# Reading an Interface Residue by Residue: A Minibinder on a Bacterial Tyrosine Phosphatase

## The starting design and how it sits

The target is a protein-tyrosine-phosphatase from an Actinomycetes bacterium, an enzyme of the family that removes phosphate from tyrosine. Every structure and every outcome described here is computed, not measured, so whether any of these designs really binds is unknown.

Target sequence: MAPDSPRIMSVCSGNICRSPSMEVVIRYYFPGVEHGSSGTGNWHVGQGASREAVATWEDRGYQHDHRAQQFHPRFFEEFDLILVADSGHMKAVRAMAPNDDALAKIHYLREFDLEADGEVDLADPYYGTRKDYEEVFDIIERSVSELHRRLQENL

Starting binder sequence: NELRRLRRRMLRSARPFADYFDDQVEKVKREAGPGGRINEEAVHEDLYENDPEFRRLYDQLTRDYQEYLDFLEEQGLSESDVSDDDDDALV

The binder is a small helical protein, and its first three helices do most of the work. In helix 1, the binder's Phe17 and Phe21 pack on the target's Trp43, Ala14 packs on Val45, and Val25 packs on Tyr127. Asp22 hydrogen-bonds to the target's His44 and Tyr126. In helix 2, Glu40 and Glu41 pack on Trp43, and Glu40 also hydrogen-bonds to Tyr127. In helix 3, Tyr58 packs on and hydrogen-bonds to Asn42, while Leu61 and Tyr65 pack on Val45. Farther along, the binder's Asp84 forms a salt bridge with the target's Arg67.

The target surface is therefore mixed: an aromatic residue at Trp43, a small greasy spot at Val45, polar groups at Asn42 and His44, and a positive charge at Arg67. Each round below makes replacements in the best design so far, called the reference. A design with a predicted gain becomes the new reference.

## Helix 3 and the Asn42 side

Round 1 makes two replacements in the binder, Gly36Ala in a loop and Glu73Ala in helix 3. The result is a large predicted loss, and the reference stays as it was. Neither original residue has a steady contact with the target, yet with both replaced the model no longer settles on a pose. The contacts do not explain this, and the two replacements cannot be told apart.

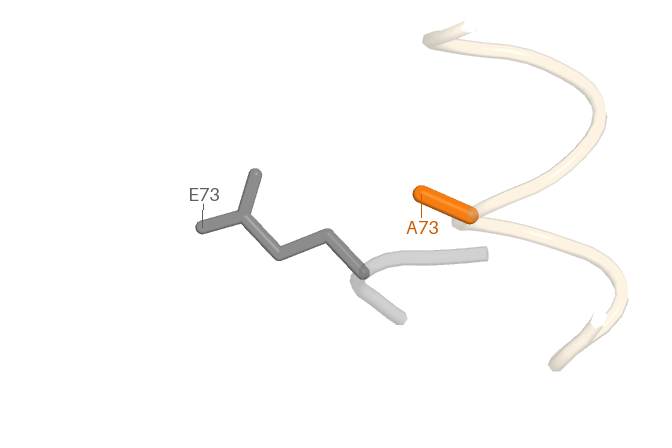
Close-up of Glu73Ala, with the old side chain in gray and the new one in orange; no target residue is close enough to be drawn. Here and below, any dashes link polar atoms that lie close in one sampled model; the text follows the consensus of the predictions, so the two can differ.

Round 2 combines Phe17Leu in helix 1, Tyr58Ser and Leu69Met in helix 3, and Ser83Gly in a loop. It brings a predicted gain, and all four replacements are carried into the new reference. Phe17 packs on the target's Trp43, whereas Leu17 packs on Asn42. Ser58 keeps the hydrogen bond to Asn42 without the tyrosine's packing. Met69 gains packing on His72, Arg74 and Phe75, where Leu69 has no steady contact, and residue 83 touches nothing before or after. Elsewhere, Glu40 gains hydrogen bonds to Trp43 and His44, while Lys29 loses its contacts with Tyr127. The new hydrophobic contact at Met69 may help, but no single replacement can take the credit.

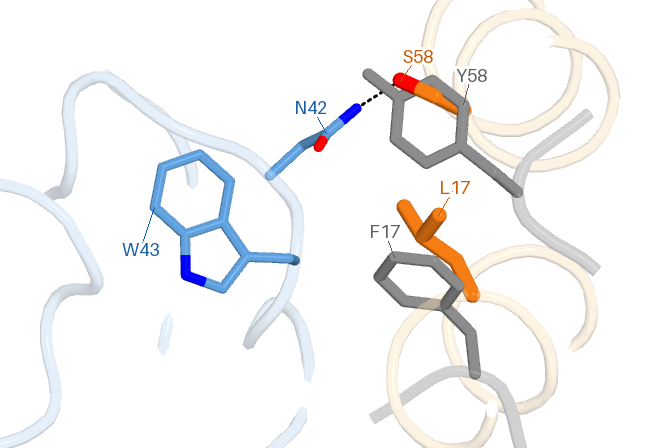
Close-up of Phe17Leu and Tyr58Ser, with the target's Asn42 and Trp43.

## Helix 2 over Trp43 and Ser13

Round 3 replaces four binder residues: Ala18Leu, Glu40Leu, Leu61Val and Asp88Ser. This is a large predicted loss, with no settled pose, and the reference is kept. In the reference, Glu40 hydrogen-bonds to the target's Trp43, His44 and Tyr127 and packs on Trp43, Tyr126 and Tyr127. Ala18 only grazes Trp43 and Gln47, Leu61 packs on Asn42 and Val45, and Asp88 forms a salt bridge with Arg67. A likely factor is lost polarity and charge, since leucine cannot make Glu40's side-chain hydrogen bonds and serine cannot pair its charge with Arg67.

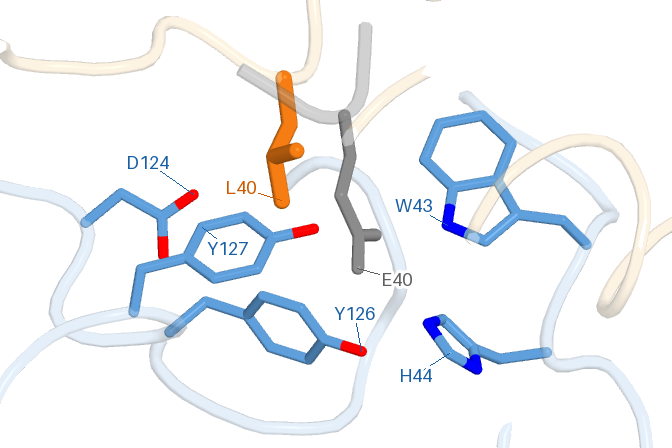
Close-up of Glu40Leu, with the target's Trp43, His44, Asp124, Tyr126 and Tyr127.

Round 4 pairs Glu41Gln in helix 2 with Leu61Lys in helix 3. Again the predicted loss is large, and the reference does not change. Glu41 hydrogen-bonds to and packs on the target's Ser13, and Leu61 packs on Asn42 and Val45; the variant gives no dependable pose in which to look for replacements of those contacts. Putting a charged lysine where a leucine packs on Val45 is a plausible cost, though Glu41Gln may share in it.

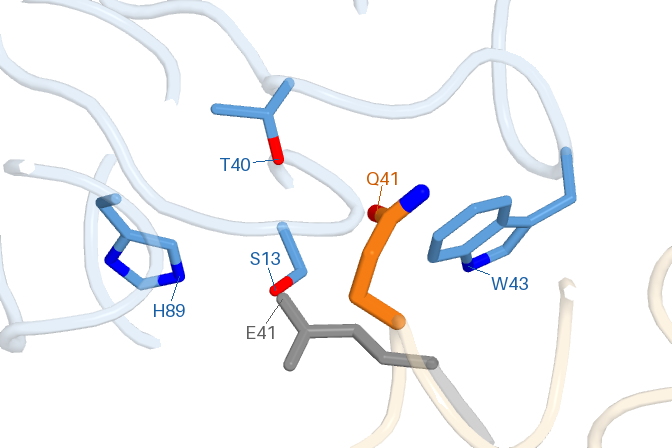
Close-up of Glu41Gln, with the target's Ser13, Thr40, Trp43 and His89.

Round 5 turns to the aromatic contacts, with Phe21Tyr in helix 1 and His44Phe in helix 2 of the binder. The outcome is a predicted loss, smaller than those of the two previous rounds, and neither replacement is kept. Both new side chains still pack on the target's Trp43, as the old ones do. What disappears is the hydrogen bond between the binder's Glu40 and the target's Tyr127, which may account for part of the loss.

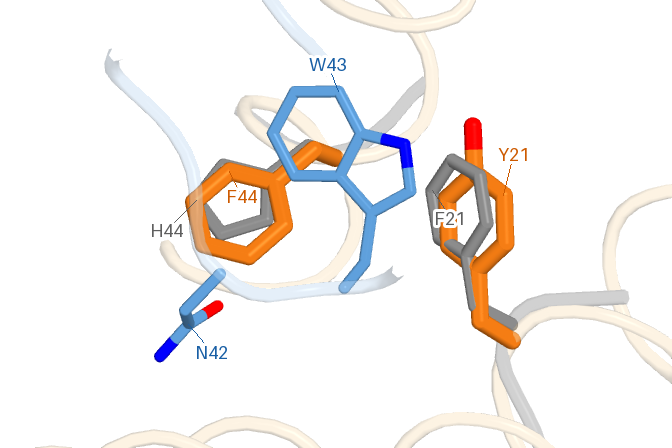
Close-up of His44Phe and Phe21Tyr, with the target's Asn42 and Trp43.

## The Val45 patch and its neighbors

Round 6 introduces Ala14Lys in helix 1 and Leu77Val in a loop. Together they bring a large predicted loss, so the reference stands. Lys14 still packs on the target's Val45 and adds a hydrogen bond to its backbone, but Val77 loses the backbone hydrogen bond that Leu77 makes to Arg74. The whole pose shifts. Leu17 no longer packs on Asn42, and Glu40 drops its hydrogen bonds to Trp43 and His44, while Ser58 and Thr62 pick up new ones around Asn42 and Gln70. One inference is that the longer lysine does not fit the space alanine fills.

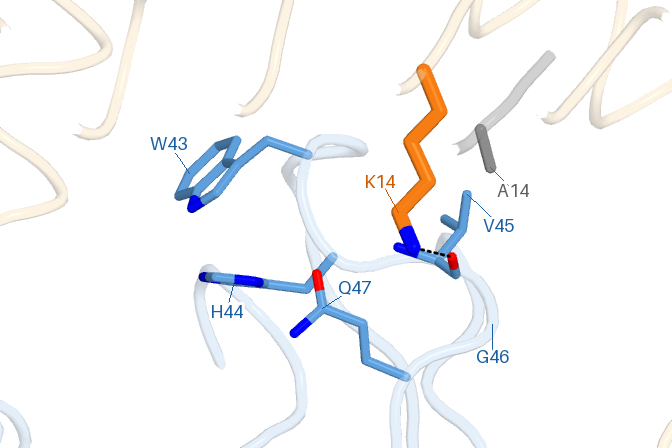
Close-up of Ala14Lys, with the target's Trp43, His44, Val45, Gly46 and Gln47.

Round 7 tries Glu40Pro in helix 2 alongside Leu61Glu in helix 3. A predicted loss follows, and both are dropped. Pro40 keeps its packing on the target's Tyr126 and Tyr127 but loses the contacts with Trp43 and His44 and every side-chain hydrogen bond. Glu61 gains a hydrogen bond to Asn42 and gives up its packing on Val45. New contacts appear from Phe21 to His44, Asp22 to Gln47 and Lys29 to Tyr127, yet they do not make up the difference. Proline's lack of a polar side chain is a reasonable part of the explanation.

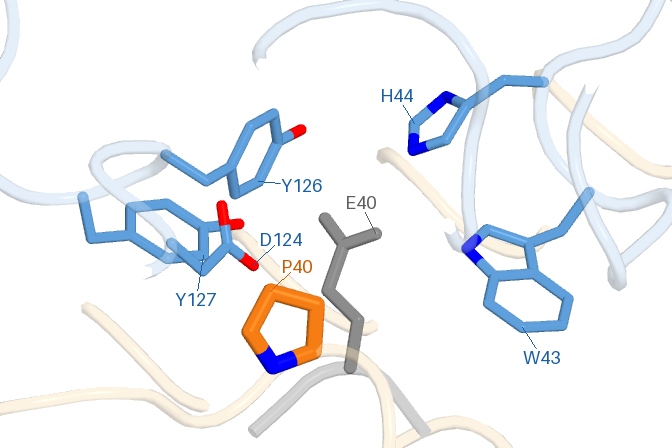
Close-up of Glu40Pro, with the target's Trp43, His44, Asp124, Tyr126 and Tyr127.

Round 8 brings back Ala18Leu, this time with Ile38Gln. The predicted loss is large, and the reference holds. Ala18 makes only light contact with the target's Trp43 and Gln47, and Ile38 packs on Tyr127; in the variant, no pose can be trusted. Leucine's extra bulk close to Trp43 is a possible cause, and so is the loss of a greasy side chain at Tyr127.

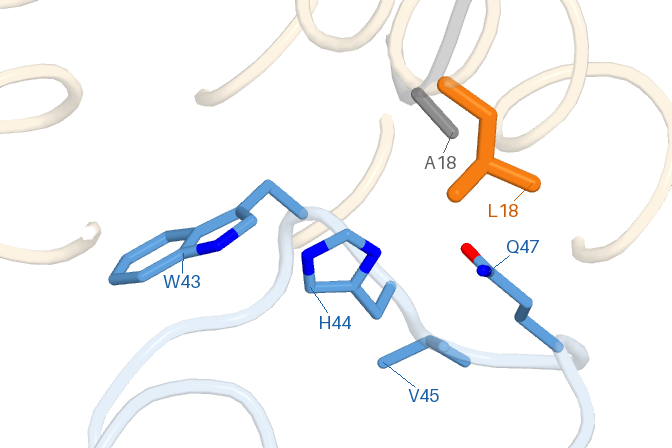
Close-up of Ala18Leu, with the target's Trp43, His44, Val45 and Gln47.

Round 9 returns to two earlier positions with Ala14Trp and Leu77Asp. This is another large predicted loss, and the reference remains. Ala14 packs on the target's Val45, and the backbone of Leu77 hydrogen-bonds to Arg74, but the model finds no reliable placement for the variant. Tryptophan is far larger than alanine, so crowding at Val45 is a fair inference, with Leu77Asp as a second suspect.

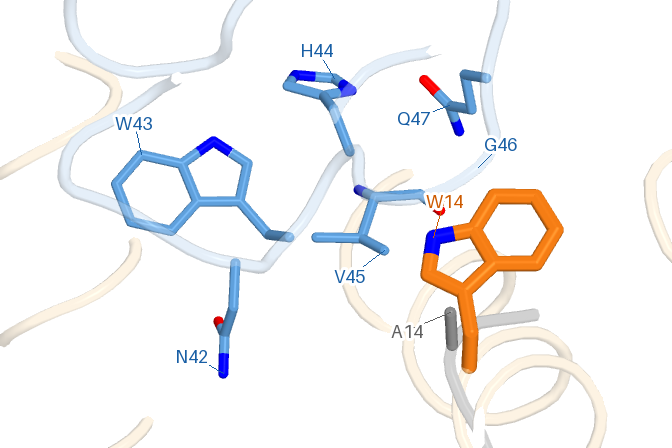
Close-up of Ala14Trp, laid onto the earlier design's pose, with the target's Asn42, Trp43, His44, Val45, Gly46 and Gln47.

## The Gln69 and His72 edge

Round 10 replaces Glu79Asn in a loop and Asp85Pro at helix 4. It gives a predicted gain, and both replacements join the reference. Glu79 merely brushes the target's Gln69, whereas Asn79 hydrogen-bonds to it. Residue 85 has no steady contact in either design. The new polar contact may explain the gain, but an effect of Pro85 on the binder itself cannot be excluded.

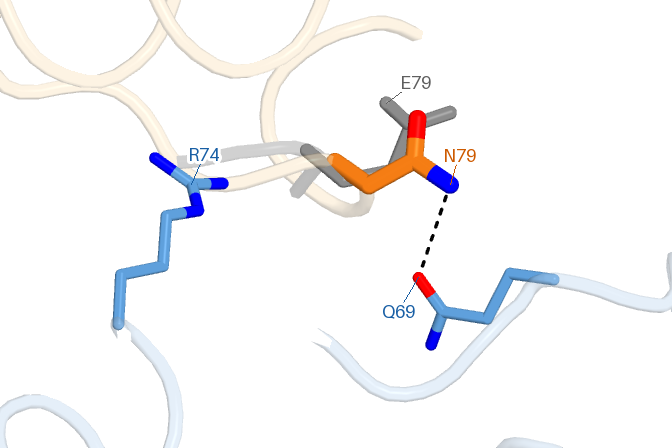
Close-up of Glu79Asn, with the target's Gln69 and Arg74.

Round 11 combines Glu40Asp in helix 2 with Gln66Phe in helix 3. The design shows a predicted loss and is set aside. Asp40 keeps its contacts with the target's Tyr127 but loses those with Trp43, His44 and Tyr126. Phe66 trades a hydrogen bond to His72 for packing on His72 and Pro73. Ala14 and Val25 also lose their packing on Val45 and Tyr127, despite new hydrogen bonds to Asn42 and His72. Aspartate has the same charge as glutamate but is shorter, so reach probably matters at position 40.

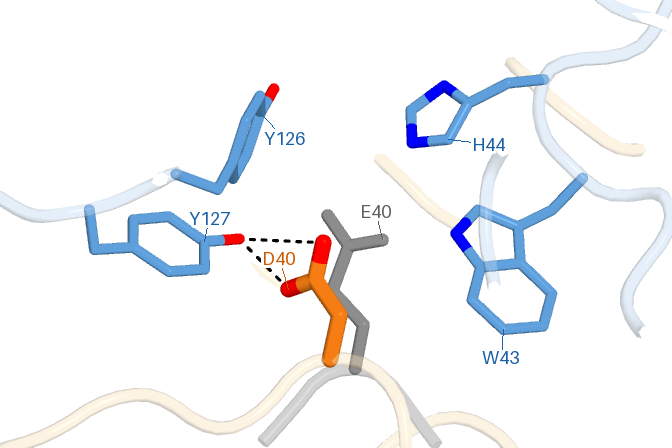
Close-up of Glu40Asp, with the target's Trp43, His44, Tyr126 and Tyr127.

## Helix 1 and helix 2 together

Round 12 pairs Leu17Phe, which restores the starting residue, with Glu41Arg. The predicted loss is large, and the reference is retained. Leu17 packs on the target's Asn42, and Glu41 hydrogen-bonds to and packs on Ser13; the variant has no well-defined pose. Glu41Arg reverses a charge beside Ser13, which may be costly, but Leu17Phe is not ruled out.

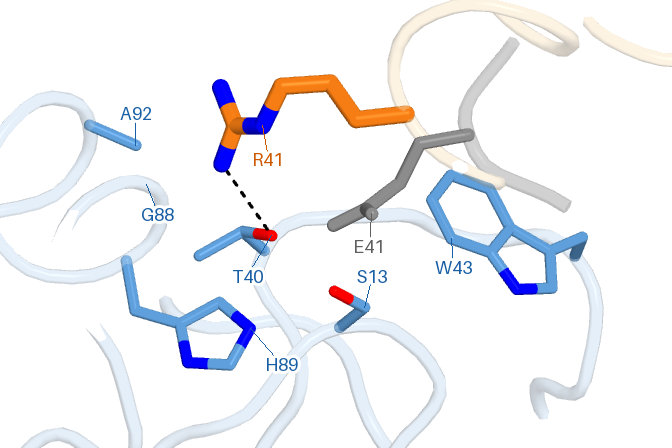
Close-up of Glu41Arg, with the target's Ser13, Thr40, Trp43, Gly88, His89 and Ala92.

Round 13 changes four contact residues: Phe21Leu, Glu40Ala, Ser58Asp and Leu61Glu. A large predicted loss results, and none is adopted. The reference has Phe21 on the target's Trp43, Glu40 across Trp43, His44, Tyr126 and Tyr127, Ser58 hydrogen-bonded to Asn42, and Leu61 on Asn42 and Val45. The variant's pose is too uncertain to show what survives. Removing an aromatic ring and Glu40's polar group together plausibly weakens the predicted hold on Trp43.

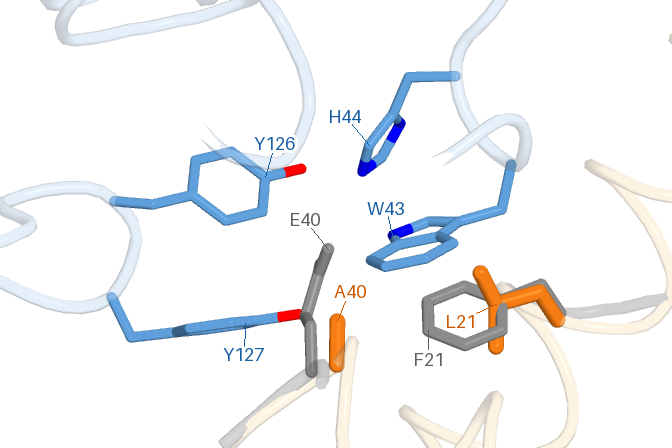
Close-up of Glu40Ala and Phe21Leu, laid onto the earlier design's pose, with the target's Trp43, His44, Tyr126 and Tyr127.

Round 14 makes the replacements Phe21Met, Val25Ser, Glu41Asp and Glu73Tyr. They produce a large predicted loss, and the reference is unchanged. Met21 has only slight contact with the target's Trp43 and Tyr127, and Ser25 moves from Tyr127 to Tyr126. Asp41 keeps the hydrogen bond to Ser13 but loses the packing and lies near the like-charged Asp86. Tyr73 does gain packing on His72 and Arg74, but the pose shifts and Ala14 leaves Val45. The weaker aromatic contact at position 21 is one likely contributor among several.

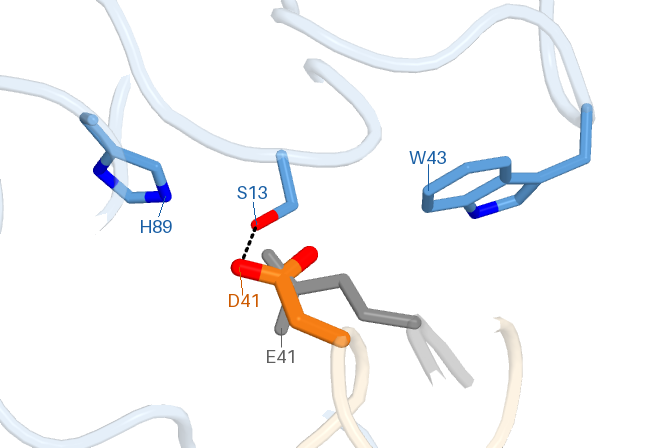
Close-up of Glu41Asp, with the target's Ser13, Trp43 and His89.

Round 15 replaces Ala18Gly in helix 1 and Val82Thr in a loop. The outcome is a predicted gain, and both replacements enter the reference. Gly18 touches the target's Trp43 and Gln47 as lightly as Ala18 does, and residue 82 has no steady contact before or after. The one new contact is Val91 packing on Gly46. The contacts explain little here, though a small residue at position 18 clearly remains compatible with the pose.

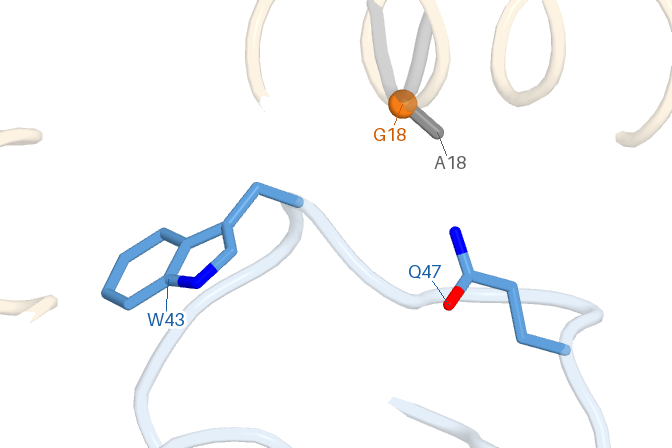
Close-up of Ala18Gly, with the target's Trp43 and Gln47.

## The whole interface

The design from Round 15 is the best of the series, with a large predicted gain over the start. It carries Phe17Leu, Tyr58Ser, Leu69Met, Ser83Gly, Glu79Asn, Asp85Pro, Ala18Gly and Val82Thr.

Final binder sequence: NELRRLRRRMLRSARPLGDYFDDQVEKVKREAGPGGRINEEAVHEDLYENDPEFRRLSDQLTRDYQEYMDFLEEQGLSNSDTGDPDDDALV

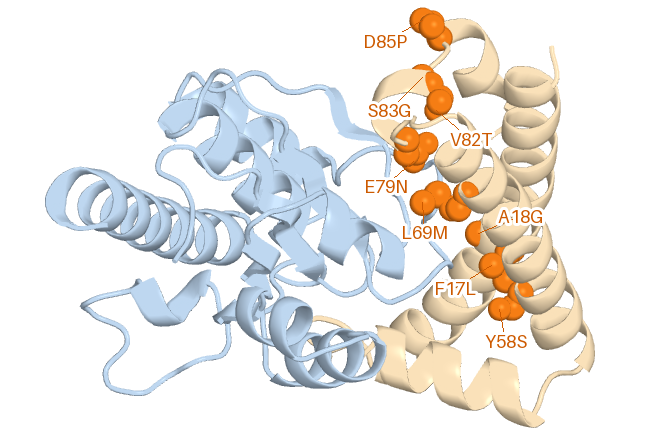
The whole final complex, with the target in pale blue, the binder in pale orange, and the side chains that differ from the start as orange spheres.

## What this target wants from a binder

Every round mixes replacements, so these lessons are what the predictions favor, not proven rules.

Around the target's Trp43, they favor an aromatic side chain at binder position 21, preferably phenylalanine, and a glutamate at position 40. Leucine, proline, aspartate and alanine at position 40 all appear in losing designs, which suggests that both its polar group and its length matter. Position 18 favors something small: glycine is in a gain, while leucine is in two large losses.

At Val45, the predictions favor alanine at position 14 and leucine at position 61. Lysine or tryptophan at 14, and valine, lysine or glutamate at 61, occur only in losing designs. Glutamate at position 41 suits Ser13, and its tested substitutes all fare worse in company with other changes.

Toward the edges, serine at 58 serves Asn42, asparagine at 79 serves Gln69, and methionine at 69 covers His72, Arg74 and Phe75. Greasy residues at 25 and 38 suit Tyr127, and an acid at 88 pairs with Arg67. The main things to avoid are bulk at positions 14 and 18, charge at 61, and the loss of glutamate at 40.